# Design review of a minibinder for a molluscan EF-hand protein

The starting design was an 84-residue helical minibinder directed at an EF-hand domain-containing protein from Mollusca. The target sequence may represent only one domain of that protein.

Target sequence: MARRKIPKEVQAVFDRYVSGTAKRLDEKEALDMLQTEFSLSADEAQIMFDSFDKDKNKIMSIWEFQQFYETAGSNATEAVKCFHDLDSDGSGKLDPEEARKGLEGMKTGTGRCLEEKEIDFFMKTASDDDGMLDIAMFVSLLHRLKLYKSPPPPKNVKCHVLGEK

Starting design: GKKEKIEKFAKEIVKRIEEKEELEKEEFFEFLKELLEEMFEFFRENNLSEEDIIYFSKQLQKINPYLMYVYSYFDIAFYDYLQQ

Predicted complex (target, then binder):
């Protein structure tokens, strides 16, 4: 069986950064791509690259890039922008309160708002030992929420959303 | 104690996942469903609290941080387990 087809948008981004005919990006090319296409800082791009460079070979295959793209979803740029807007001191990590604000605006895979217990659980499993989230952890957390399917909350429970309903 | 049992079981689970990484996607997810049932049995047999299950999840991540799709699937299932 041939490998799954690569979406045109993924292939187009990948091809802008590959040297020659290789089907791989070296670390420098991948970091350039992450910074340019997704507005990541150099440090954030390194964190993100390391989270997907499973072989530790300092090379990103088109398949690893597609996995990144599927994890972040079609809204990868929006997720990164959300992270930057929440990271008020520019430290590169969100504290629990900053992360909670981002999650309050999110919906489950069934389209309902998250409950406080859901936010607490997923933050605890996704964060580091100090409760902080870097860009890779935050993107992974958002991916979980897109996959998450749970029953609708009981009637008369109001959704928690950013700003207006 | 309980933490040592959790750490030992987490190592076993990660090792089994690593041994099956070459399965086709559908077979791999069926294998993960079987692992989930084993993990739920472990949670019940050892009376794991929510905090114990979070600790277990974090132990999986520490042992092999490159299985994030798997851990996303597991964390969702763990939350659903805790709600029953």
């Amino acid at each position: 069986m041939a490998r799954r087809k690569i979406p045109k948008e993924v292939q187009a981004v990948f091809d802008r950064y590959v040297s020659g005919t290789a089907k791989r990006l070296d670390e420098k090319e991948a970091l350039d791509m992450l910074q340019t296409e997704f507005s990541l800082s150099a440090d954030e791009a390194q964190i993100m690259f390391d989270s997907f460079d499973k072989d530790k070979n300092k090379i990103m295959s088109i398949w690893e890039f597609q996995q990144f793209y599927e994890t972040a979803g079609s809204n990868a740029t929006e997720a990164v922008k959300c992270f930057h807007d929440l990271d008020s001191d520019g430290s590169g990590k969100l504290d629990p309160e900053e992360a909670r604000k981002g999650l309050e605006g999110m919906k489950t895979g069934t389209g309902r708002c998250l409950e406080e217990k859901e936010i607490d659980f997923f933050m605890k499993t996704a964060s580091d030992d100090d409760g902080m989230l870097d860009i890779a952890m935050f993107v992974s957390l958002l991916h979980r929420l897109k996959l998450y399917k749970s029953p609708p909350p009981p009637k008369n429970v109001k959704c928690h959303v950013l700003g207006e309903k | 104690g309980k933490k040592e049992k959790i750490e030992k079981f987490a190592k076993e689970i990660v090792k089994r996942i690593e041994e099956k990484e070459e399965l086709e996607k559908e077979e791999f997810f069926e294998f993960l469903k079987e692992l989930l049932e084993e993990m739920f049995e472990f949670f019940r047999e050892n009376n794991l609290s929510e905090e114990d299950i979070i600790y277990f999840s974090k132990q999986l991540q520490k042992i092999n941080p490159y299985l994030m799709y798997v851990y996303s699937y597991f964390d969702i299932a763990f939350y659903d387990y805790l709600q029953q």

The binder sat against the target mainly through its third and fourth helices. From helix 3, Glu50 and Ile54 rested on target Phe121, while Lys58, Gln61 and Lys62 made polar contacts between target Thr125 and Asp129. From helix 4, Asp75 formed a salt bridge with target Arg144, and Ile76, Tyr79 and Leu82 covered a largely hydrophobic patch including target Phe121, Phe122, Leu147 and Tyr148. The binder's loop residues Glu21 and Tyr66 reached target Lys54.

All structures and effects here were computed by modelling the complex, and none was measured. Each variant was built on the baseline, meaning the best design up to that point.

## 1. Glu51 to Asp and Phe78 to Trp

This variant was predicted to bind worse than the baseline. Glu51 in helix 3 had no consistent partner, and Asp only grazed target Lys124. In helix 4, Trp78 brushed target Phe121 as lightly as Phe had. The binder moved, losing the packing of Ile54 on target Thr125 and of Tyr69 on target His143. Neither replacement could be blamed individually.

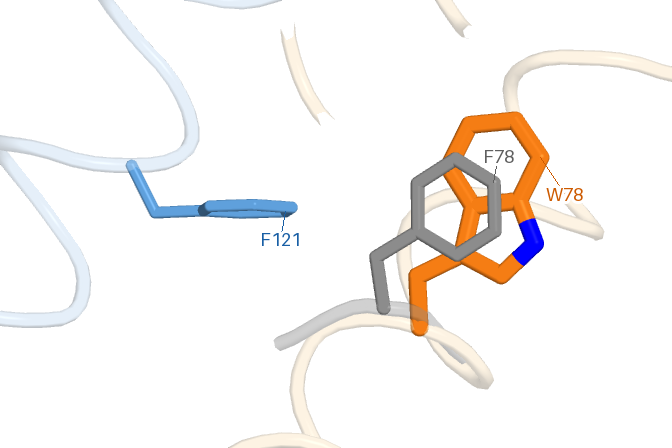
Phe78 to Trp beside target Phe121, with the old side chain in gray, the new one in orange and the target in blue. Throughout, dashed lines are the polar contacts of just the one model drawn; the discussion ignores those that don't recur across predictions.

## 2. Asp75 to Glu and Leu82 to Ile

The expected effect on affinity was detrimental. In helix 4, Asp75 had bonded to target Thr125 and Arg144, and Leu82 had lain against target Phe121. The variant could not be placed reliably, so its contacts were unknown. A longer acid or a differently branched hydrophobic residue might each have spoiled the fit.

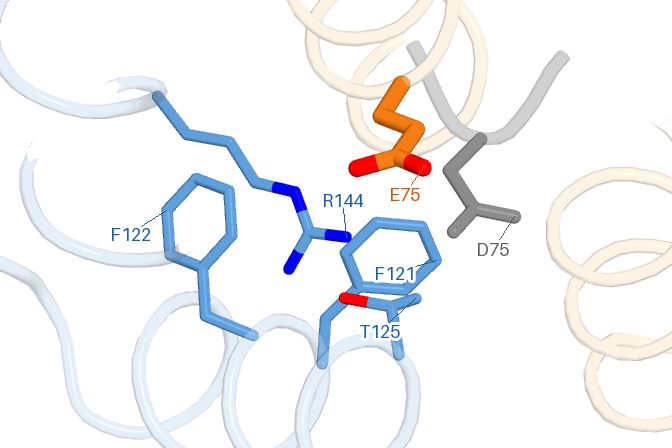
Asp75 to Glu with target Phe121, Phe122, Thr125 and Arg144.

## 3. Ile54 to Leu and Lys58 to Ala

Judged against the baseline, this pair gave greatly diminished predicted binding. In helix 3, Ile54 had nestled among target Phe121, Lys124 and Thr125, and Lys58 had hydrogen-bonded to the backbone of target Ser127. No dependable arrangement emerged for the variant. Alanine cannot make that side-chain bond, but the reshaping at position 54 may also have mattered.

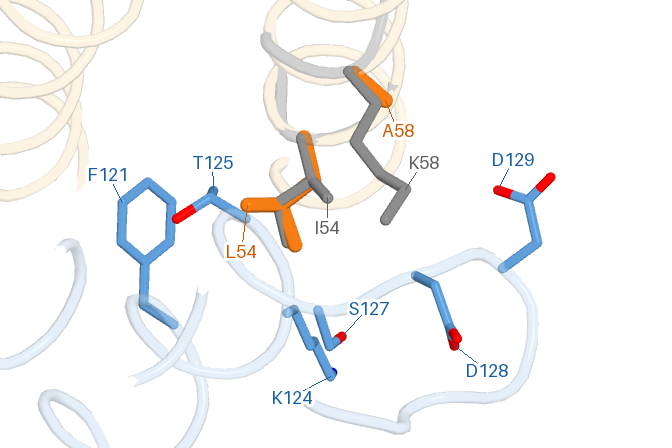
Ile54 to Leu and Lys58 to Ala, laid onto the earlier design's pose, near target Phe121, Lys124, Thr125 and Ser127.

## 4. Ile54 to Val

This variant was modelled to bind about as well as the baseline. Valine, smaller but branched like isoleucine, still met target Phe121, Lys124 and Thr125. Elsewhere, gains and losses apparently balanced: for example, binder Glu50 gained a salt bridge to target Lys124, while Glu21 and Lys62 lost theirs. The baseline kept Ile54.

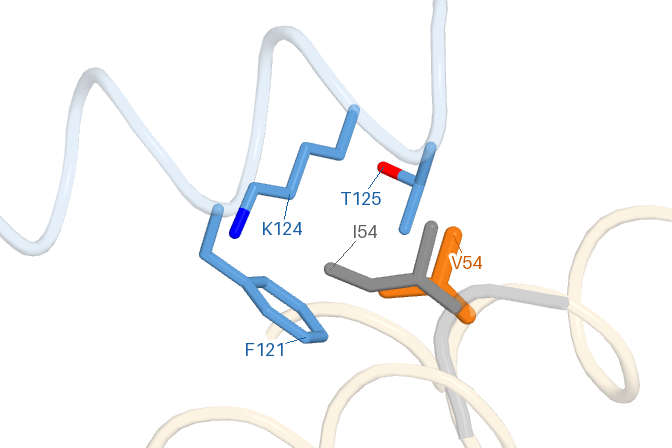
Ile54 to Val among target Phe121, Lys124 and Thr125.

## 5. Leu82 to Trp

The predicted effect on affinity was unfavorable. Leu82 had leaned on target Phe121 from the end of helix 4, and with Trp the binder's position became uncertain. Both variants that changed this leucine fared worse, suggesting that its shape suited the site, although only this one isolated the position.

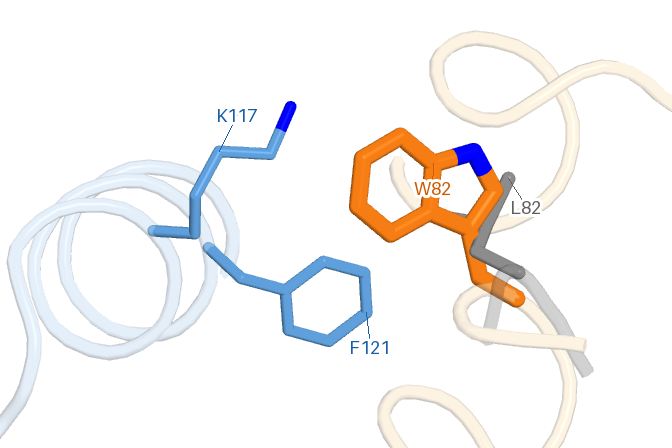
Leu82 to Trp near target Lys117 and Phe121.

## 6. Tyr69 to Pro

Relative to the baseline, this replacement left predicted binding essentially unchanged. Early in helix 4, Tyr69 had lain against target Gln67 and His143. Proline made only glancing contact with Gln67, and the binder repositioned. The aromatic ring therefore seemed dispensable, but the replacement was not adopted.

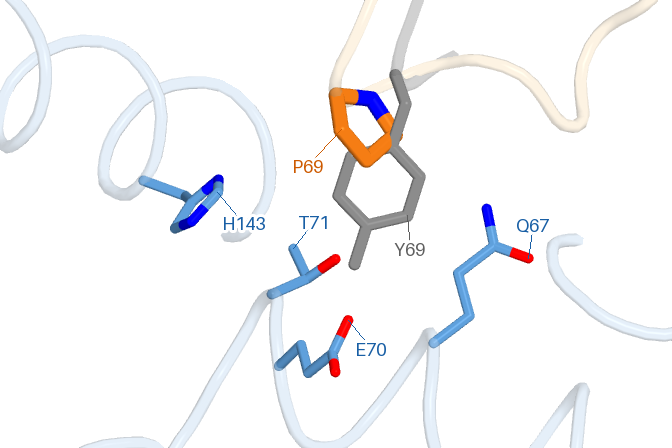
Tyr69 to Pro with target Gln67, Glu70, Thr71 and His143.

## 7. Tyr79 to Phe

This variant was predicted to bind better and became the baseline. The helix 4 ring kept its contacts with target Lys117, Glu118, Phe121 and Tyr148, and exchanged Phe122 for Pro153. Tyrosine's hydroxyl had shown no hydrogen bond to the target. Removing it plausibly avoided the cost of burying an unpaired polar group while preserving the aromatic packing.

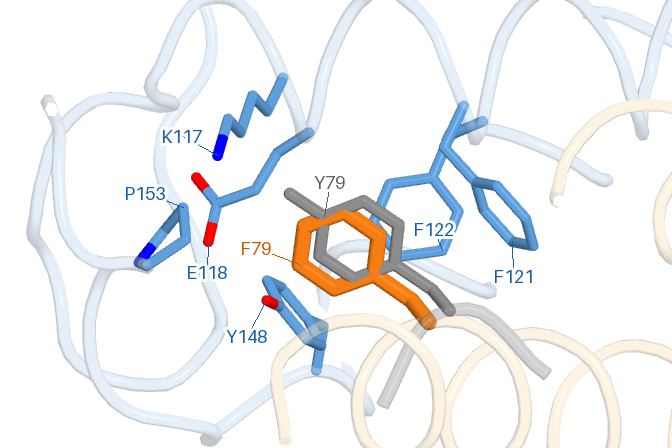
Tyr79 to Phe among target Lys117, Glu118, Phe121, Phe122, Tyr148 and Pro153.

## 8. Glu22 to Trp

The computed effect on affinity was detrimental. In its loop, Glu22 had only skimmed target Arg3, whereas Trp pressed against both Ala2 and Arg3. The binder shifted, and Tyr66 left target Ser51 while making new contacts with target Phe52 and Glu64. These contacts did not explain the decline, but added packing on the target's N-terminus was evidently no guarantee of improvement.

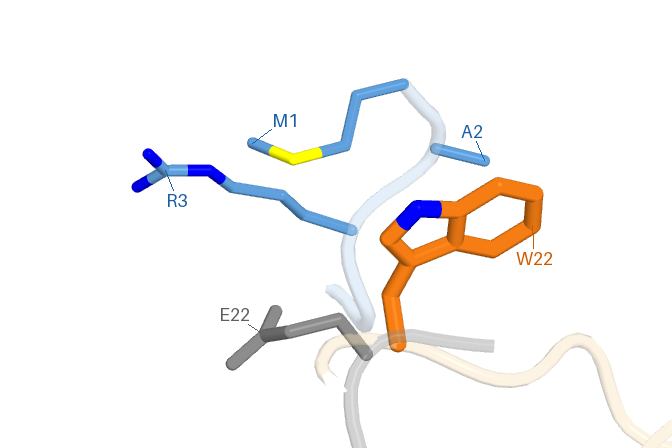
Glu22 to Trp beside target Met1, Ala2 and Arg3, with the old binder laid onto the new pose.

## 9. Met68 to Gln and Asp75 to Glu

Against the baseline, this helix 4 pair sharply reduced predicted binding. Met68 had lightly touched target Ser140 and Arg144, and Gln brushed only Arg144. Glu75 kept the hydrogen bond to target Thr125 and the salt bridge to Arg144, but the binder moved. Both variants containing Glu75 fared worse, hinting that the longer acid fitted poorly, though it was never tested alone.

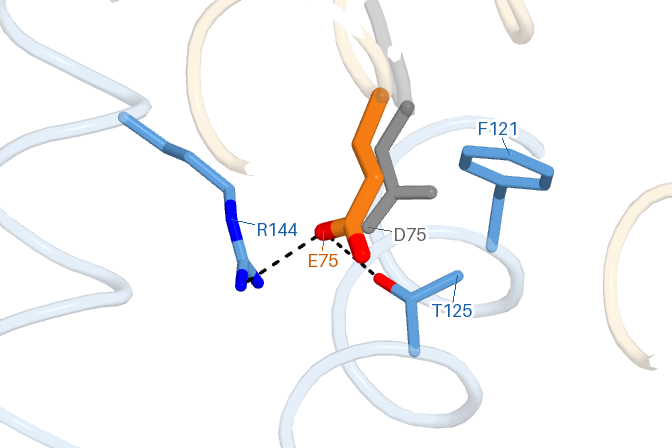
Asp75 to Glu with target Phe121, Thr125 and Arg144.

## 10. Gln83 to Glu

This variant was expected to bind much like the baseline and was not kept. At the tip of helix 4, Glu preserved the contact with target Pro153 and added a salt bridge to target Lys117. Ion pairs at an interface's rim compete with water, which may explain why this one brought no clear gain.

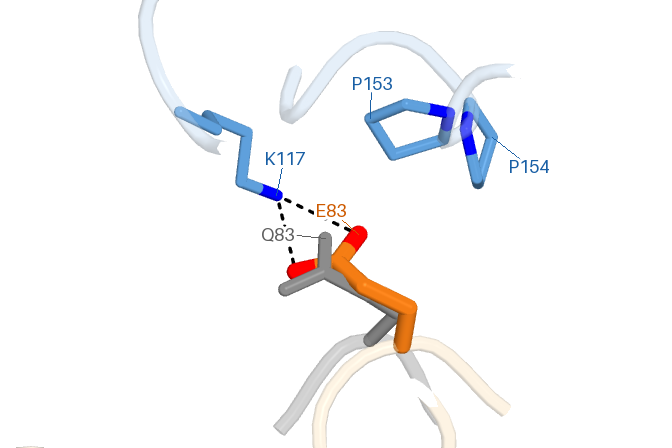
Gln83 to Glu near target Lys117, Pro153 and Pro154.

## 11. Tyr66 to Arg

The modelled effect on affinity was adverse. From the loop before helix 4, Tyr66 had covered target Ser51 through Lys54. Arg instead formed a salt bridge with target Glu64 and a backbone hydrogen bond with target Gln67. The binder settled differently: Lys58 gained a bond to the backbone of target Lys124, but Ile76 lost its packing on target Arg144. The new polar contacts apparently did not repay the lost packing.

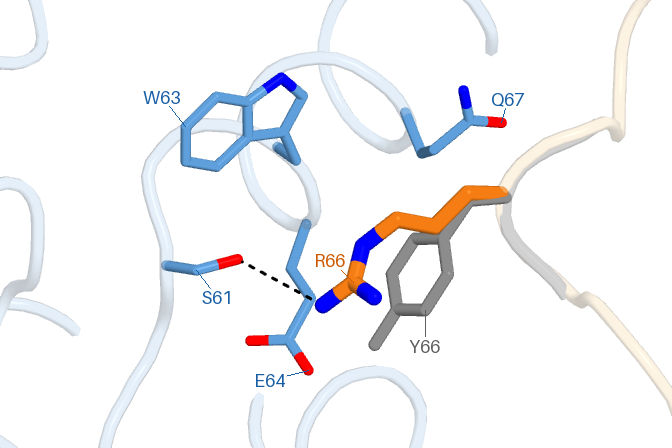
Tyr66 to Arg near target Ser61, Trp63, Glu64 and Gln67, with the old binder laid onto the new pose.

## 12. Ser72 to Asn

Compared with the baseline, this replacement improved predicted binding and was carried forward alongside Phe79. In helix 4, Ser72 had simply rested on target Arg144. The longer asparagine, whose amide can both donate and accept hydrogen bonds, kept that contact and bonded to Arg144 and to the backbone of target Ser140. This seemingly outweighed losing the Asp75 hydrogen bond to target Thr125 and the Ile76 contact with target Phe122.

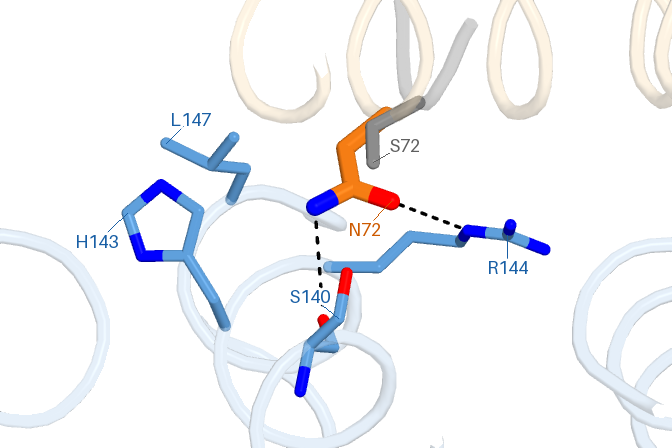
Ser72 to Asn with target Ser140, His143, Arg144 and Leu147.

## 13. Tyr66 to Leu and Tyr69 to Ser

This variant was computed to bind better, and both replacements entered the baseline. Tyr66 had been lying along target Phe52 to Lys54 and against Glu64, with hydrogen bonds to the target backbone. Leu packed against target Trp63 and Glu64 instead. Tyr69 by now only grazed target Arg4 and Gln67, whereas Ser hydrogen-bonded to target Glu70.

Backbone hydrogen bonds also appeared from binder Glu21 to target Lys5 and from binder Met68 to target Gln67. The smaller side chains may have allowed a closer fit, but the credit could not be divided between them.

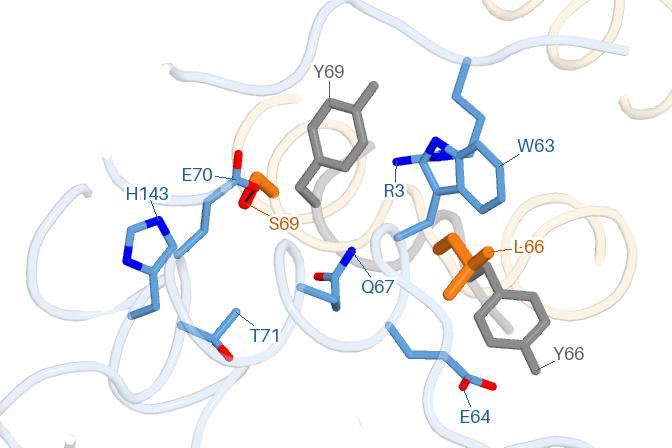
Tyr66 to Leu and Tyr69 to Ser near target Trp63, Glu64, Gln67 and Glu70.

## 14. Phe79 to Glu

The predicted effect on affinity was strongly detrimental. Glu still touched target Glu118 and Phe121 and reached Phe122, but it gave up Lys117, Tyr148 and Pro153 and put its negative charge close to that of Glu118. Binder Glu50 also came off target Phe121. Repulsion and the loss of the ring probably both contributed.

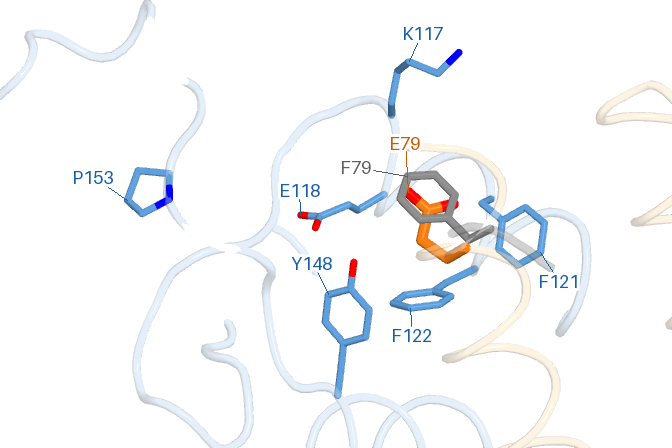
Phe79 to Glu among target Lys117, Glu118, Phe121, Phe122, Tyr148 and Pro153.

## 15. Ser57 to Pro

Set against the baseline, this replacement greatly weakened predicted binding. Both residues made only faint contact with target Thr125, but proline lacks the backbone NH that a helix needs and probably distorted helix 3. Consistent with that, binder Glu50 left target Phe121, and the backbone bonds from Glu21 to target Lys5 and from Met68 to target Gln67 disappeared.

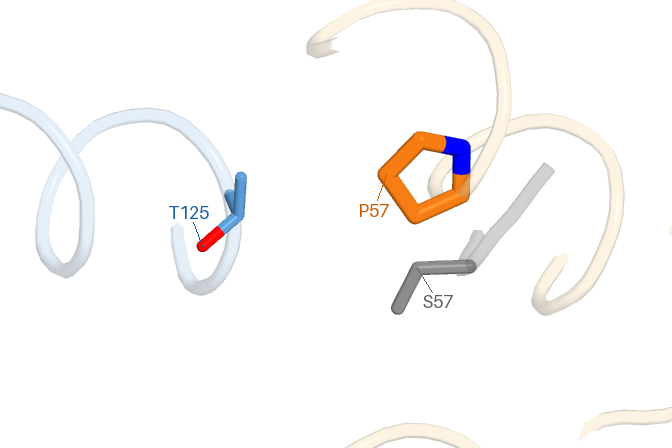
Ser57 to Pro beside target Thr125.

## 16. Phe79 to Tyr

This variant was predicted to bind far worse. The restored tyrosine met target Lys117, Glu118 and Phe121 but missed Tyr148 and Pro153. The binder moved, gaining contacts around target Phe52 and Lys54 while losing the backbone bonds made by its Glu21 and Met68. As in variant 7, the site appeared to prefer the ring without a hydroxyl.

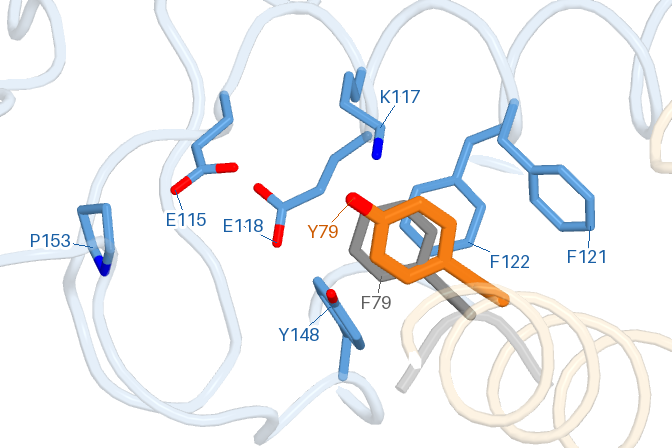
Phe79 to Tyr among target Lys117, Glu118, Phe121, Tyr148 and Pro153.

## The best design and what the target favored

The best design was variant 13, combining Tyr66 to Leu, Tyr69 to Ser, Ser72 to Asn and Tyr79 to Phe. Its predicted binding was far better than the starting design's, and its interface was modelled with confidence.

Final design: GKKEKIEKFAKEIVKRIEEKEELEKEEFFEFLKELLEEMFEFFRENNLSEEDIIYFSKQLQKINPLLMSVYNYFDIAFFDYLQQ

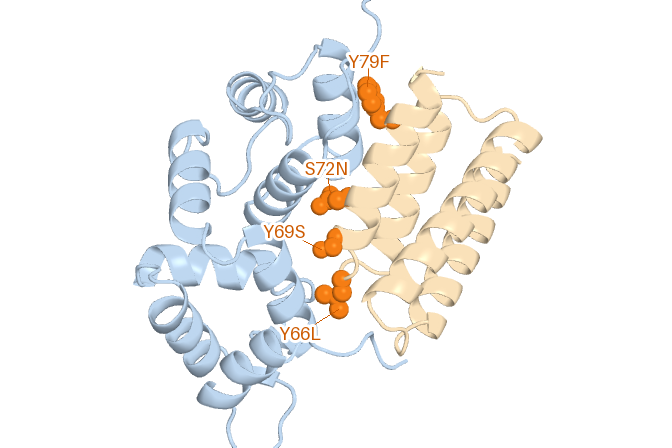
The whole final complex, with the target in pale blue, the binder in pale orange and side chains that differ from the start as orange spheres.

The predictions favored hydrophobic coverage of the patch around target Phe121, Leu147 and Tyr148. On the binder, that meant Phe at 79, Leu at 82 and Ile or Val at 54, with Ile76 also contributing contacts, although it was never varied. Around target Ser140 and Arg144, they favored short polar side chains: Asn72 for hydrogen bonds and, less certainly, Asp75 for the salt bridge. Near target Trp63, Glu64 and Glu70, they preferred Leu66 and Ser69, as a pair, to the original tyrosines.

The predictions argued against a hydroxyl or negative charge at binder position 79, Trp at 22 or 82, Arg at 66 and Pro at 57 within helix 3. They also gave grounds for caution about Glu at 75 and about removing Lys58, although neither change was isolated. New salt bridges at positions 66 and 83 brought no predicted gain. What the models rewarded was a snug nonpolar fit with well-placed hydrogen bonds beside it.